The target was a PAS domain-containing protein from Aestuariispira.

Target sequence: MVSDSAQQNQGLAIRQDEWHVVQKNRDAFFELLPSFQQRAIYRYWEEKMLARGALPGRADFDPVDVYRTLPWLNLVDVKWQPEQGSYRFRQRLIGTALTEKFNRDVTGGWYEDIYHPDYLEDHIRPLLEIIEGRKPCLTRIRFPSPDRKHVIYTRLMLPMASDGENVDLILQVMNFD

Starting binder sequence: STEERFDELMERLDELEKKAKEKDKFLVDVISFIRSLLKNDVPDPEERVELLERFVEKVEAEQ

Here is the predicted structure of the unmutated complex.
Amino acid sequence: MVSDSAQQNQGLAIRQDEWHVVQKNRDAFFELLPSFQQRAIYRYWEEKMLARGALPGRADFDPVDVYRTLPWLNLVDVKWQPEQGSYRFRQRLIGTALTEKFNRDVTGGWYEDIYHPDYLEDHIRPLLEIIEGRKPCLTRIRFPSPDRKHVIYTRLMLPMASDGENVDLILQVMNFD
Amino acid sequence: STEERFDELMERLDELEKKAKEKDKFLVDVISFIRSLLKNDVPDPEERVELLERFVEKVEAEQ
Repeated sequence: MVSDSAQQNQGLAIRQDEWHVVQKNRDAFFELLPSFQQRAIYRYWEEKMLARGALPGRADFDPVDVYRTLPWLNLVDVKWQPEQGSYRFRQRLIGTALTEKFNRDVTGGWYEDIYHPDYLEDHIRPLLEIIEGRKPCLTRIRFPSPDRKHVIYTRLMLPMASDGENVDLILQVMNFD
Repeated sequence: STEERFDELMERLDELEKKAKEKDKFLVDVISFIRSLLKNDVPDPEERVELLERFVEKVEAEQ
């Protein structure tokens, strides 16, 4: 008999319209991007990556070049903790489209303080994946809330690295249905 | 001075925002992000001026 804990661990992460794709083929991946802001930021990020010959860093990103996309952008700091042997994540910037949709401004907050402990690992796992794999990914997520309407969105994640190799910033671009 | 230039650019940003509030909610959201970026992501005062100048001039040219 499945316990309440087992149902909770399975429920929200398993939906027929939820999926996750890590880039393997550039053109196939780009075709999956549904919005102008995701396509524009992907091309911008790719341009900087190719010019540098490595992952772009924050210094390669000029928000003025892509200012029409900014409301959907989110920047997440990646902090390595040598003593703990683990990563810690912080919301550096959050776009107004995200703040309005989630009715919460978490700028400057750490993930362990933002997310309920029961869901923290689910939020961190894709970040760890992109840090290790250093490839773009696209996720479609249904985010149910008992006291709010369900929010369905796609999230493009792009790895960034000030040294070109070790991911220390993750650029996220949201698209809401 | 850097402070004087920054203050001038912020006044121009405020004017762009004022005009945008009447008919361009999208630009209001963009300006709001730029304000947050200047506060949270760009610690160097000279870099803040350079970024703000590029943004303000670009948007004004499109008005």

All structures and binding outcomes below are computational predictions, and none has been measured experimentally.

## Variant 1

For the D41->K + F55->M variant, we'd expect binding to be far weaker than that of the parent sequence, here the starting binder. Binder D41 had formed salt bridges with target R58 and R92, and binder F55 had rested on target Y67. The variant could not be placed reliably, so its contacts were unknown. A lysine facing the arginines probably turned attraction into repulsion, although M55 may have contributed.

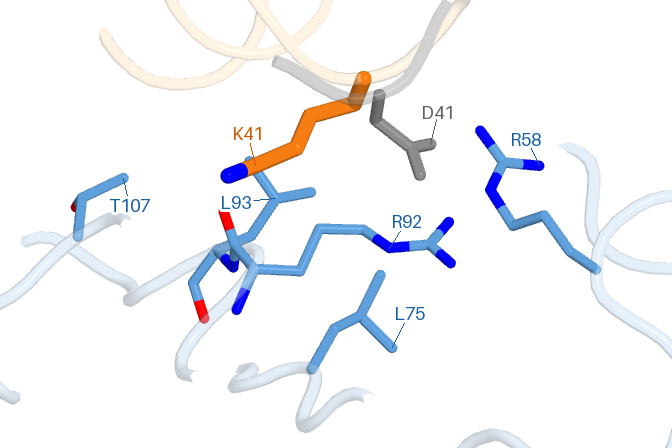
D41->K, with the variant laid onto the earlier pose near target R58, R92 and L93; the old side chain is gray, the new one orange and target residues blue. These views use one predicted model apiece and draw its polar contacts as dashes; the discussion ignores those that don't recur across predictions.

## Variant 2

Against the target, the L37->I + E62->Y form was predicted to perform on a par with the parent sequence. The pose shifted, and binder position 37 kept target P63 while trading L93 for R58. Binder Y62 lay against target Y67, giving up the glutamate's hydrogen bond to that residue and its salt bridge with target R68. New contacts, including a hydrogen bond from binder D29 to the target T96 backbone, may have compensated. The parent was kept.

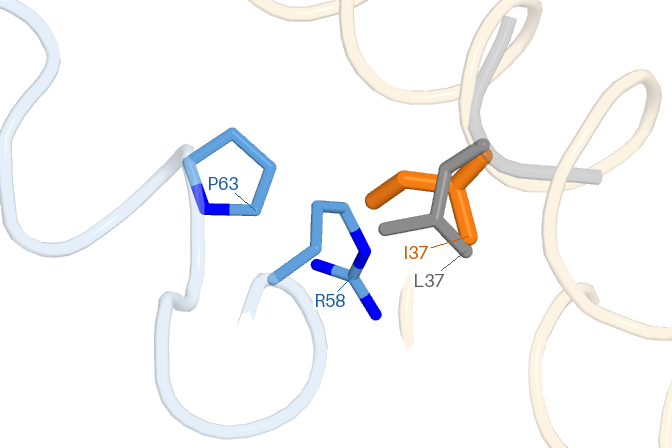
L37->I beside target R58 and P63, with the old binder laid onto the new pose.

## Variant 3

For F26->H + E62->D, the predicted direction of binding was sharply upward, and this variant became the parent sequence. Binder F26 had packed against target R68, P71 and W72. Histidine stayed against R68 and W72 and added a hydrogen bond to the R68 backbone, which a phenylalanine ring cannot make. Binder D62 kept the glutamate's bonds to target Y67 and R68. The new hydrogen bond was the likelier source of the gain, though both substitutions came together.

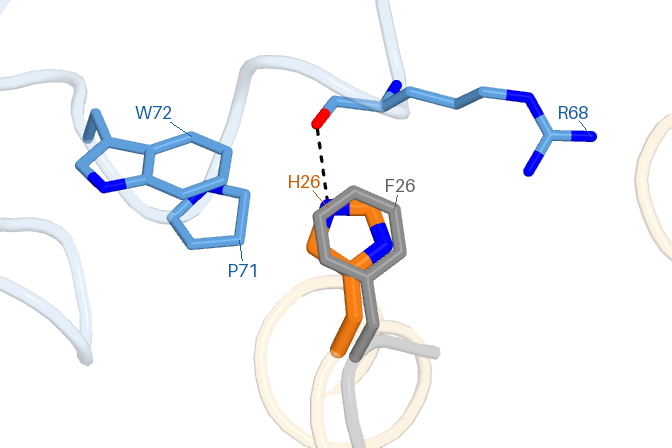
F26->H beside target R68, P71 and W72.

## Variant 4

For the H26->D + N40->P variant, we'd expect much weaker binding than the parent's. Binder D26 only grazed target R68, losing both the backbone hydrogen bond and the contact with target W72. Binder N40 had been at the fringe of the interface, and P40 made no lasting contact, but proline can distort a helix, here right next to binder D41. Either substitution could have been costly, and the parent was retained.

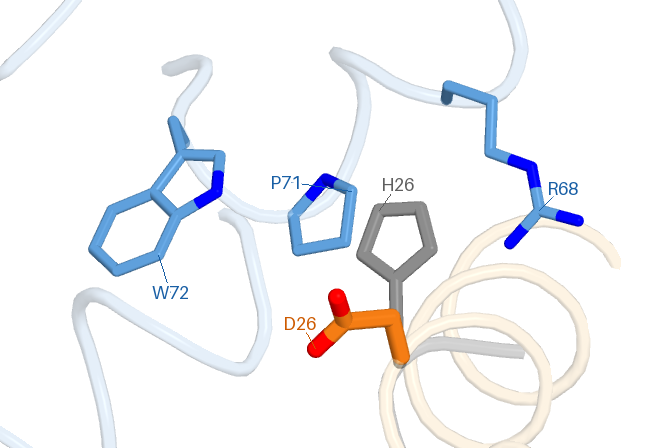
H26->D near target R68, P71 and W72.

## Variant 5

Against the target, the I34->F + R54->V form was predicted to perform worse than the parent sequence. Binder I34 had touched target L70, whereas the larger phenylalanine found no steady partner. Binder V54 still met target V64 but could not replace the arginine's salt bridge with target D62. Both losses plausibly mattered, and neither substitution was kept.

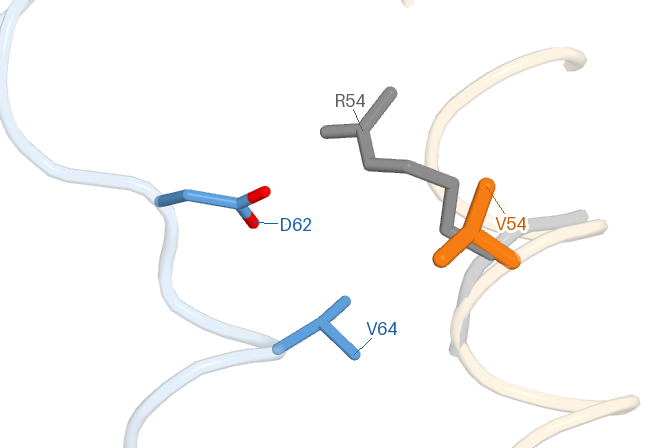
R54->V near target D62 and V64.

## Variant 6

With K25->M + D29->F, predicted binding moved in neither direction, and the parent stayed. Binder M25 gave up the lysine's salt bridge with target E100. Binder D29 had placed a negative charge near that same glutamate; F29 removed it, packed against target P71, T96 and E100, and made a backbone hydrogen bond to T96. A gain at one position may have canceled a loss at the other, or both effects may have been small.

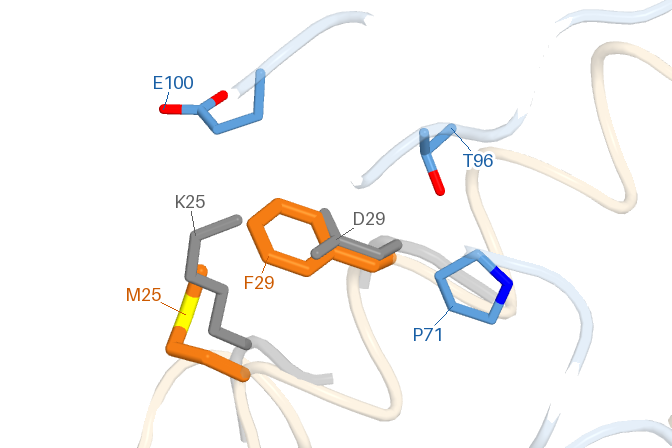
D29->F + K25->M near target P71, T96 and E100.

## Variant 7

For the K25->R + H26->M variant, we'd expect binding to fall far below the parent's, so it was dropped. Binder R25 kept a positive charge but not the salt bridge with target E100. Binder M26 retained only target W72 and lost the hydrogen bond to the R68 backbone. Since the E100 salt bridge had disappeared in variants 2 and 6 without a net penalty, losing the histidine seemed the likelier cause.

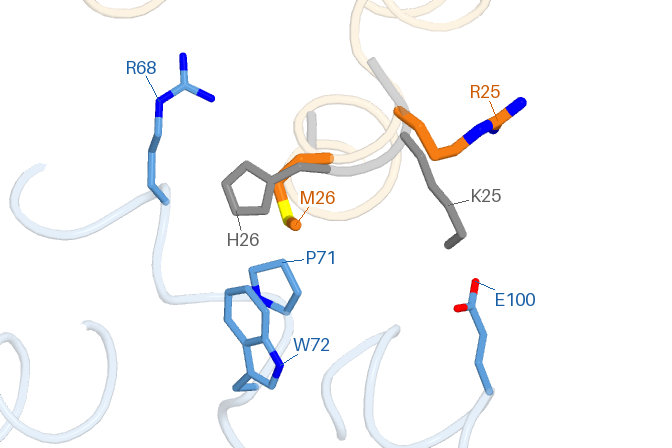
H26->M + K25->R near target R68, P71, W72 and E100.

## Variant 8

Against the target, the V30->F + F33->I form performed far worse than the parent in the prediction and was set aside. Binder F30 added target R68 to the valine's partners, Y67 and P71, while binder H26 lost its hold on target R68 and W72, suggesting crowding. Binder F33 had covered target L70, L73, L93, I94 and G95. The smaller isoleucine gained T96 but no longer reached L73, L93 or I94, probably leaving this nonpolar patch underfilled.

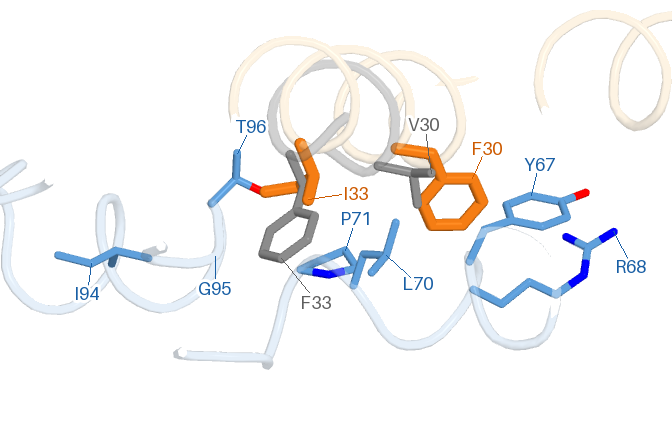
F33->I + V30->F among target Y67, R68, L70, P71, I94, G95 and T96.

## Variant 9

For F33->W + R54->N, predicted binding went steeply downward, leaving the parent in place. Binder W33 reached target R58, P63 and L75 but left I94 and G95. The pose shifted, separating binder H26 from target W72 and binder V30 from target P71. Binder N54 lost the salt bridge with target D62 and the contact with V64. Tryptophan may have been too large for the original fit, though its effect could not be separated from the loss of the arginine.

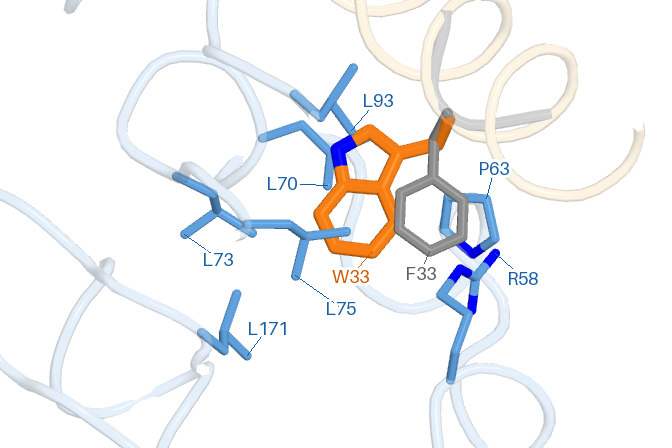
F33->W among target R58, P63, L70, L73, L75 and L93, with the old binder laid onto the new pose.

## Variant 10

For the V30->I + E57->D variant, we'd expect binding on par with that of the parent, which was kept. Binder I30 sat against target Y67 and P71 just as valine had, so an extra methyl group appeared to fit without adding anything. Binder position 57 had no steady contact with the target as either acid.

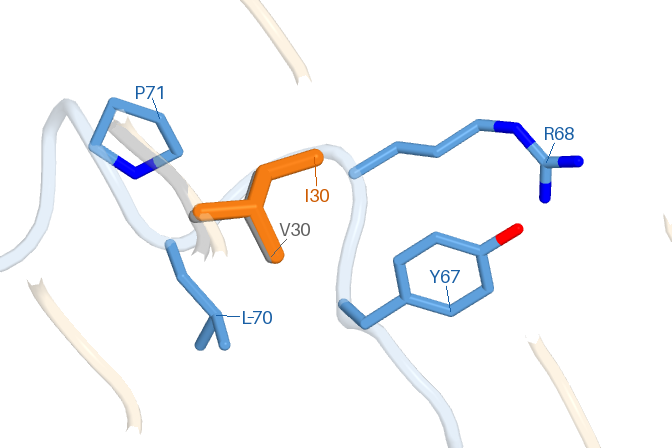
V30->I beside target Y67, R68, L70 and P71.

## Variant 11

Against the target, the H26->D + S36->W form was predicted to do much worse than the parent and was discarded. Binder W36 packed against target L93 and T107, which serine had only brushed. Binder D26, however, again lost the hydrogen bond to the target R68 backbone and the contact with W72. A new salt bridge between binder D24 and target R68 did not make up for it. The resemblance to variant 4 pointed to their shared substitution, H26->D.

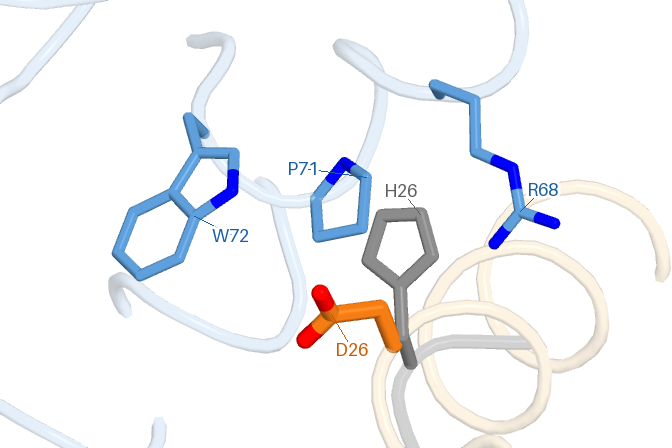
H26->D near target R68, P71 and W72.

## Variant 12

With V30->I + D62->E, predicted binding showed no clear movement, and the parent was unchanged. Binder I30 again met target Y67 and P71, and binder E62 made the same bonds to target Y67 and R68 as aspartate. Since V30->I had also looked neutral in variant 10, either acid seemed to serve at binder position 62. This supported F26->H as the main source of the gain in variant 3.

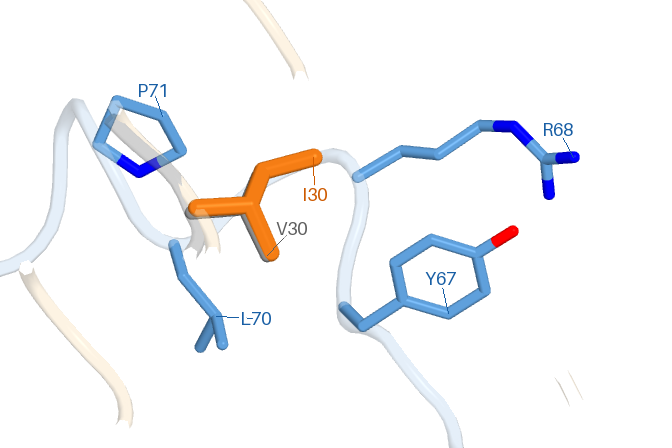
V30->I beside target Y67, R68, L70 and P71.

## Variant 13

For the K25->E + L51->A variant, we'd expect weaker binding than the parent's, and it was not carried forward. Binder E25 lost the salt bridge with target E100. Binder L51 had rested on target P63, whereas alanine only skimmed V64. Elsewhere, binder D62 lost its salt bridge with target R68, while binder D24 gained one. The charge reversal, the smaller side chain or both could have been responsible.

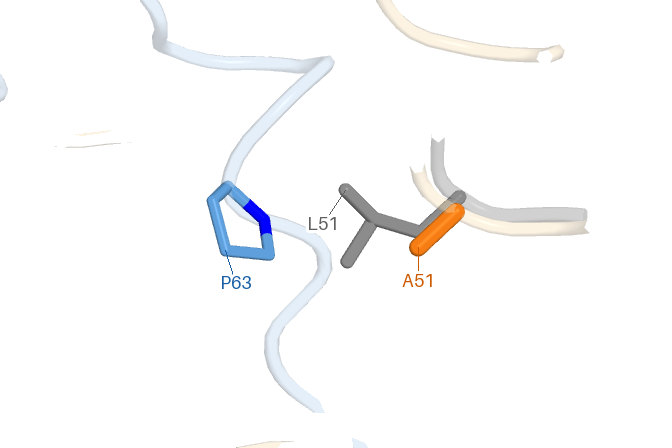
L51->A near target P63.

## Variant 14

Against the target, the D41->A + V42->I form was predicted to perform far worse than the parent, which was retained. Binder A41 lost the salt bridges with target R58 and R92 and the contact with L93. Binder V42, in a loop, had only grazed target R58, and isoleucine made no steady contact. Together with variant 1, this suggested that the arginines needed an acidic partner, since a neutral residue also fared poorly.

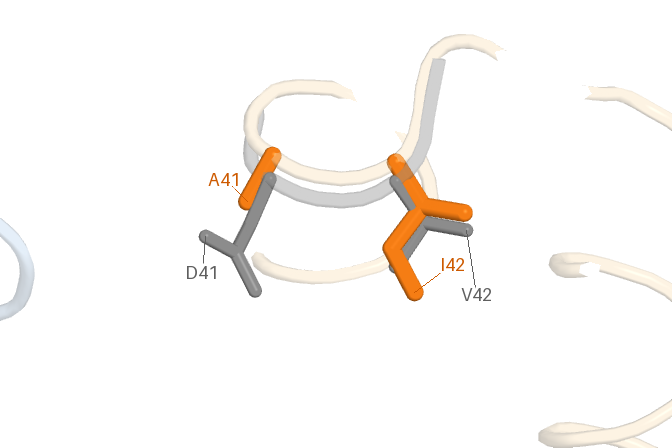
D41->A + V42->I, with the old binder laid onto the new pose and no target residue close enough to be drawn.

## Variant 15

For I34->W + N40->L, the predicted direction was downward, and neither substitution was kept. Binder W34 added target P63 and V64 to the isoleucine's contact with L70, and binder L40 settled on target L93. Meanwhile, binder F33 lost target L73, and binder H26 stopped packing against target R68. Both losses had also occurred in variant 6 without a net cost, so the contacts did not clearly explain the decline.

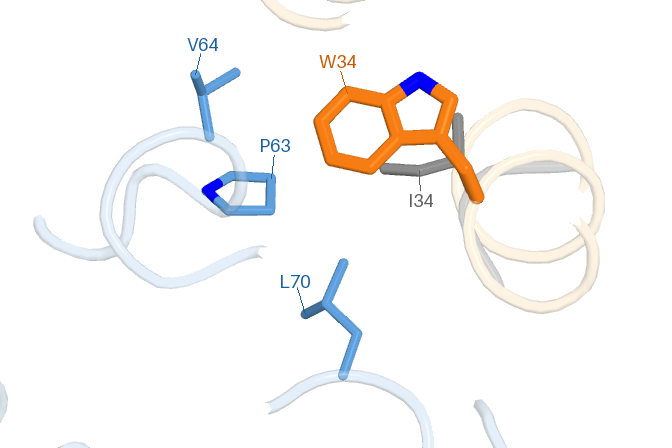
I34->W beside target P63, V64 and L70.

## Variant 16

For the F33->I + F55->W variant, we'd expect binding to be weaker than the parent's, so it was dropped. Binder I33 touched target L70, L93, G95 and T96 but, as in variant 8, missed L73 and I94. Binder W55 met target V64 instead of Y67, giving up a contact between aromatic side chains. Poorer filling at position 33 was a plausible cause, though W55 may have shared in it.

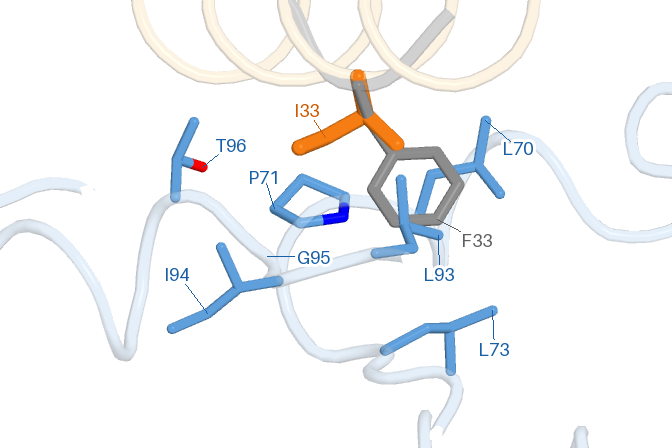
F33->I among target L70, P71, L73, L93, I94, G95 and T96.

## Variant 17

Against the target, the K25->L + V30->F form was predicted to fare far worse than the parent and was not kept. Binder L25 lost the salt bridge with target E100. Binder F30 again reached target R68, and binder H26 again lost its hydrogen bond and its packing on target R68 and W72. This repeated variant 8 with binder F33 intact, strengthening the inference that a ring at position 30 displaced the histidine.

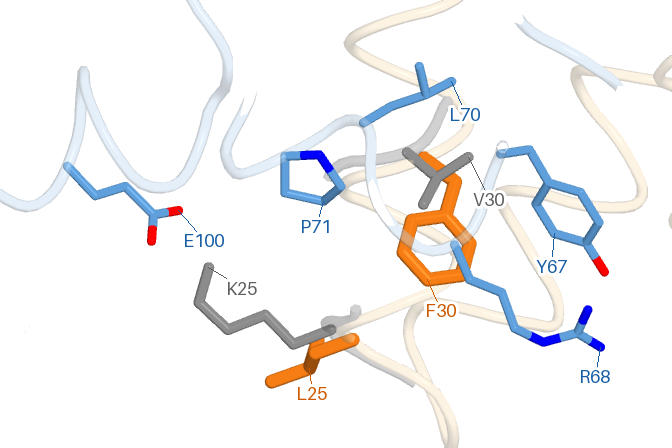
V30->F + K25->L near target Y67, R68, L70, P71 and E100.

## Variant 18

For D29->L + L51->V, predicted binding moved upward, and this variant became the parent sequence. Binder L29 removed the negative charge near target E100, packed against target P71, T96, A97 and E100, and made a backbone hydrogen bond to T96. Binder S32 also came to rest on target T96, while binder V51 only brushed target P63 and V64. Leucine was the likelier contributor, though it was not tested alone. Phenylalanine had made similar contacts in variant 6 without a net gain, perhaps because of its shape or the accompanying K25->M.

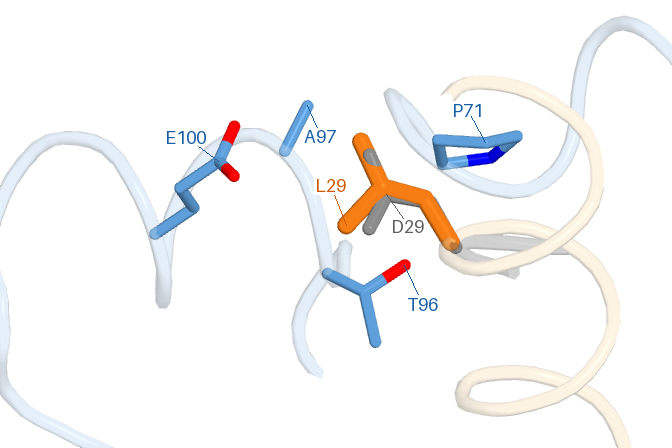
D29->L beside target P71, T96, A97 and E100.

## Final design and target preferences

The best design overall was variant 18, carrying F26->H + D29->L + L51->V + E62->D. It was predicted to bind far better than the starting binder, with a confidently modeled interface.

Final binder sequence: STEERFDELMERLDELEKKAKEKDKHLVLVISFIRSLLKNDVPDPEERVEVLERFVEKVEADQ

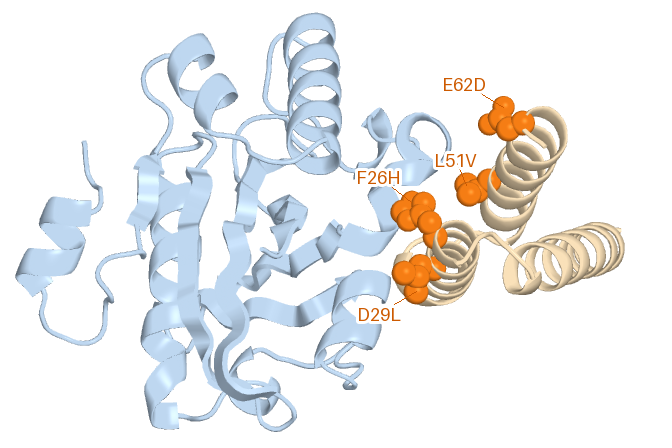
The final complex, with the target pale blue, the binder pale orange and the side chains that differ from the start as orange spheres.

The predictions favored a nonpolar center flanked by specific polar contacts, mostly presented by the binder's second helix. At the center, binder F33 covered the patch around target L70, L73 and L93, supported by binder I34 and L37. At one end, binder H26 hydrogen-bonded to the target R68 backbone and lay against W72, with room left by valine or isoleucine at binder position 30. Leucine at binder position 29 appeared to suit the surface around target T96 and E100. At the other end, an acid at binder position 41 paired with target R58 and R92.

On the third helix, the favored designs kept binder R54 opposite target D62 and binder F55 against target Y67. Either acid at binder position 62 could engage target Y67 and R68.

The predictions argued against removing binder H26 or the negative charge at 41, and against placing phenylalanine at 30. Variants with isoleucine or tryptophan at 33, an aromatic residue at 34 or a neutral residue at 54 also fared worse, though always alongside another substitution. Larger side chains that reached more of the target were not favored for that alone.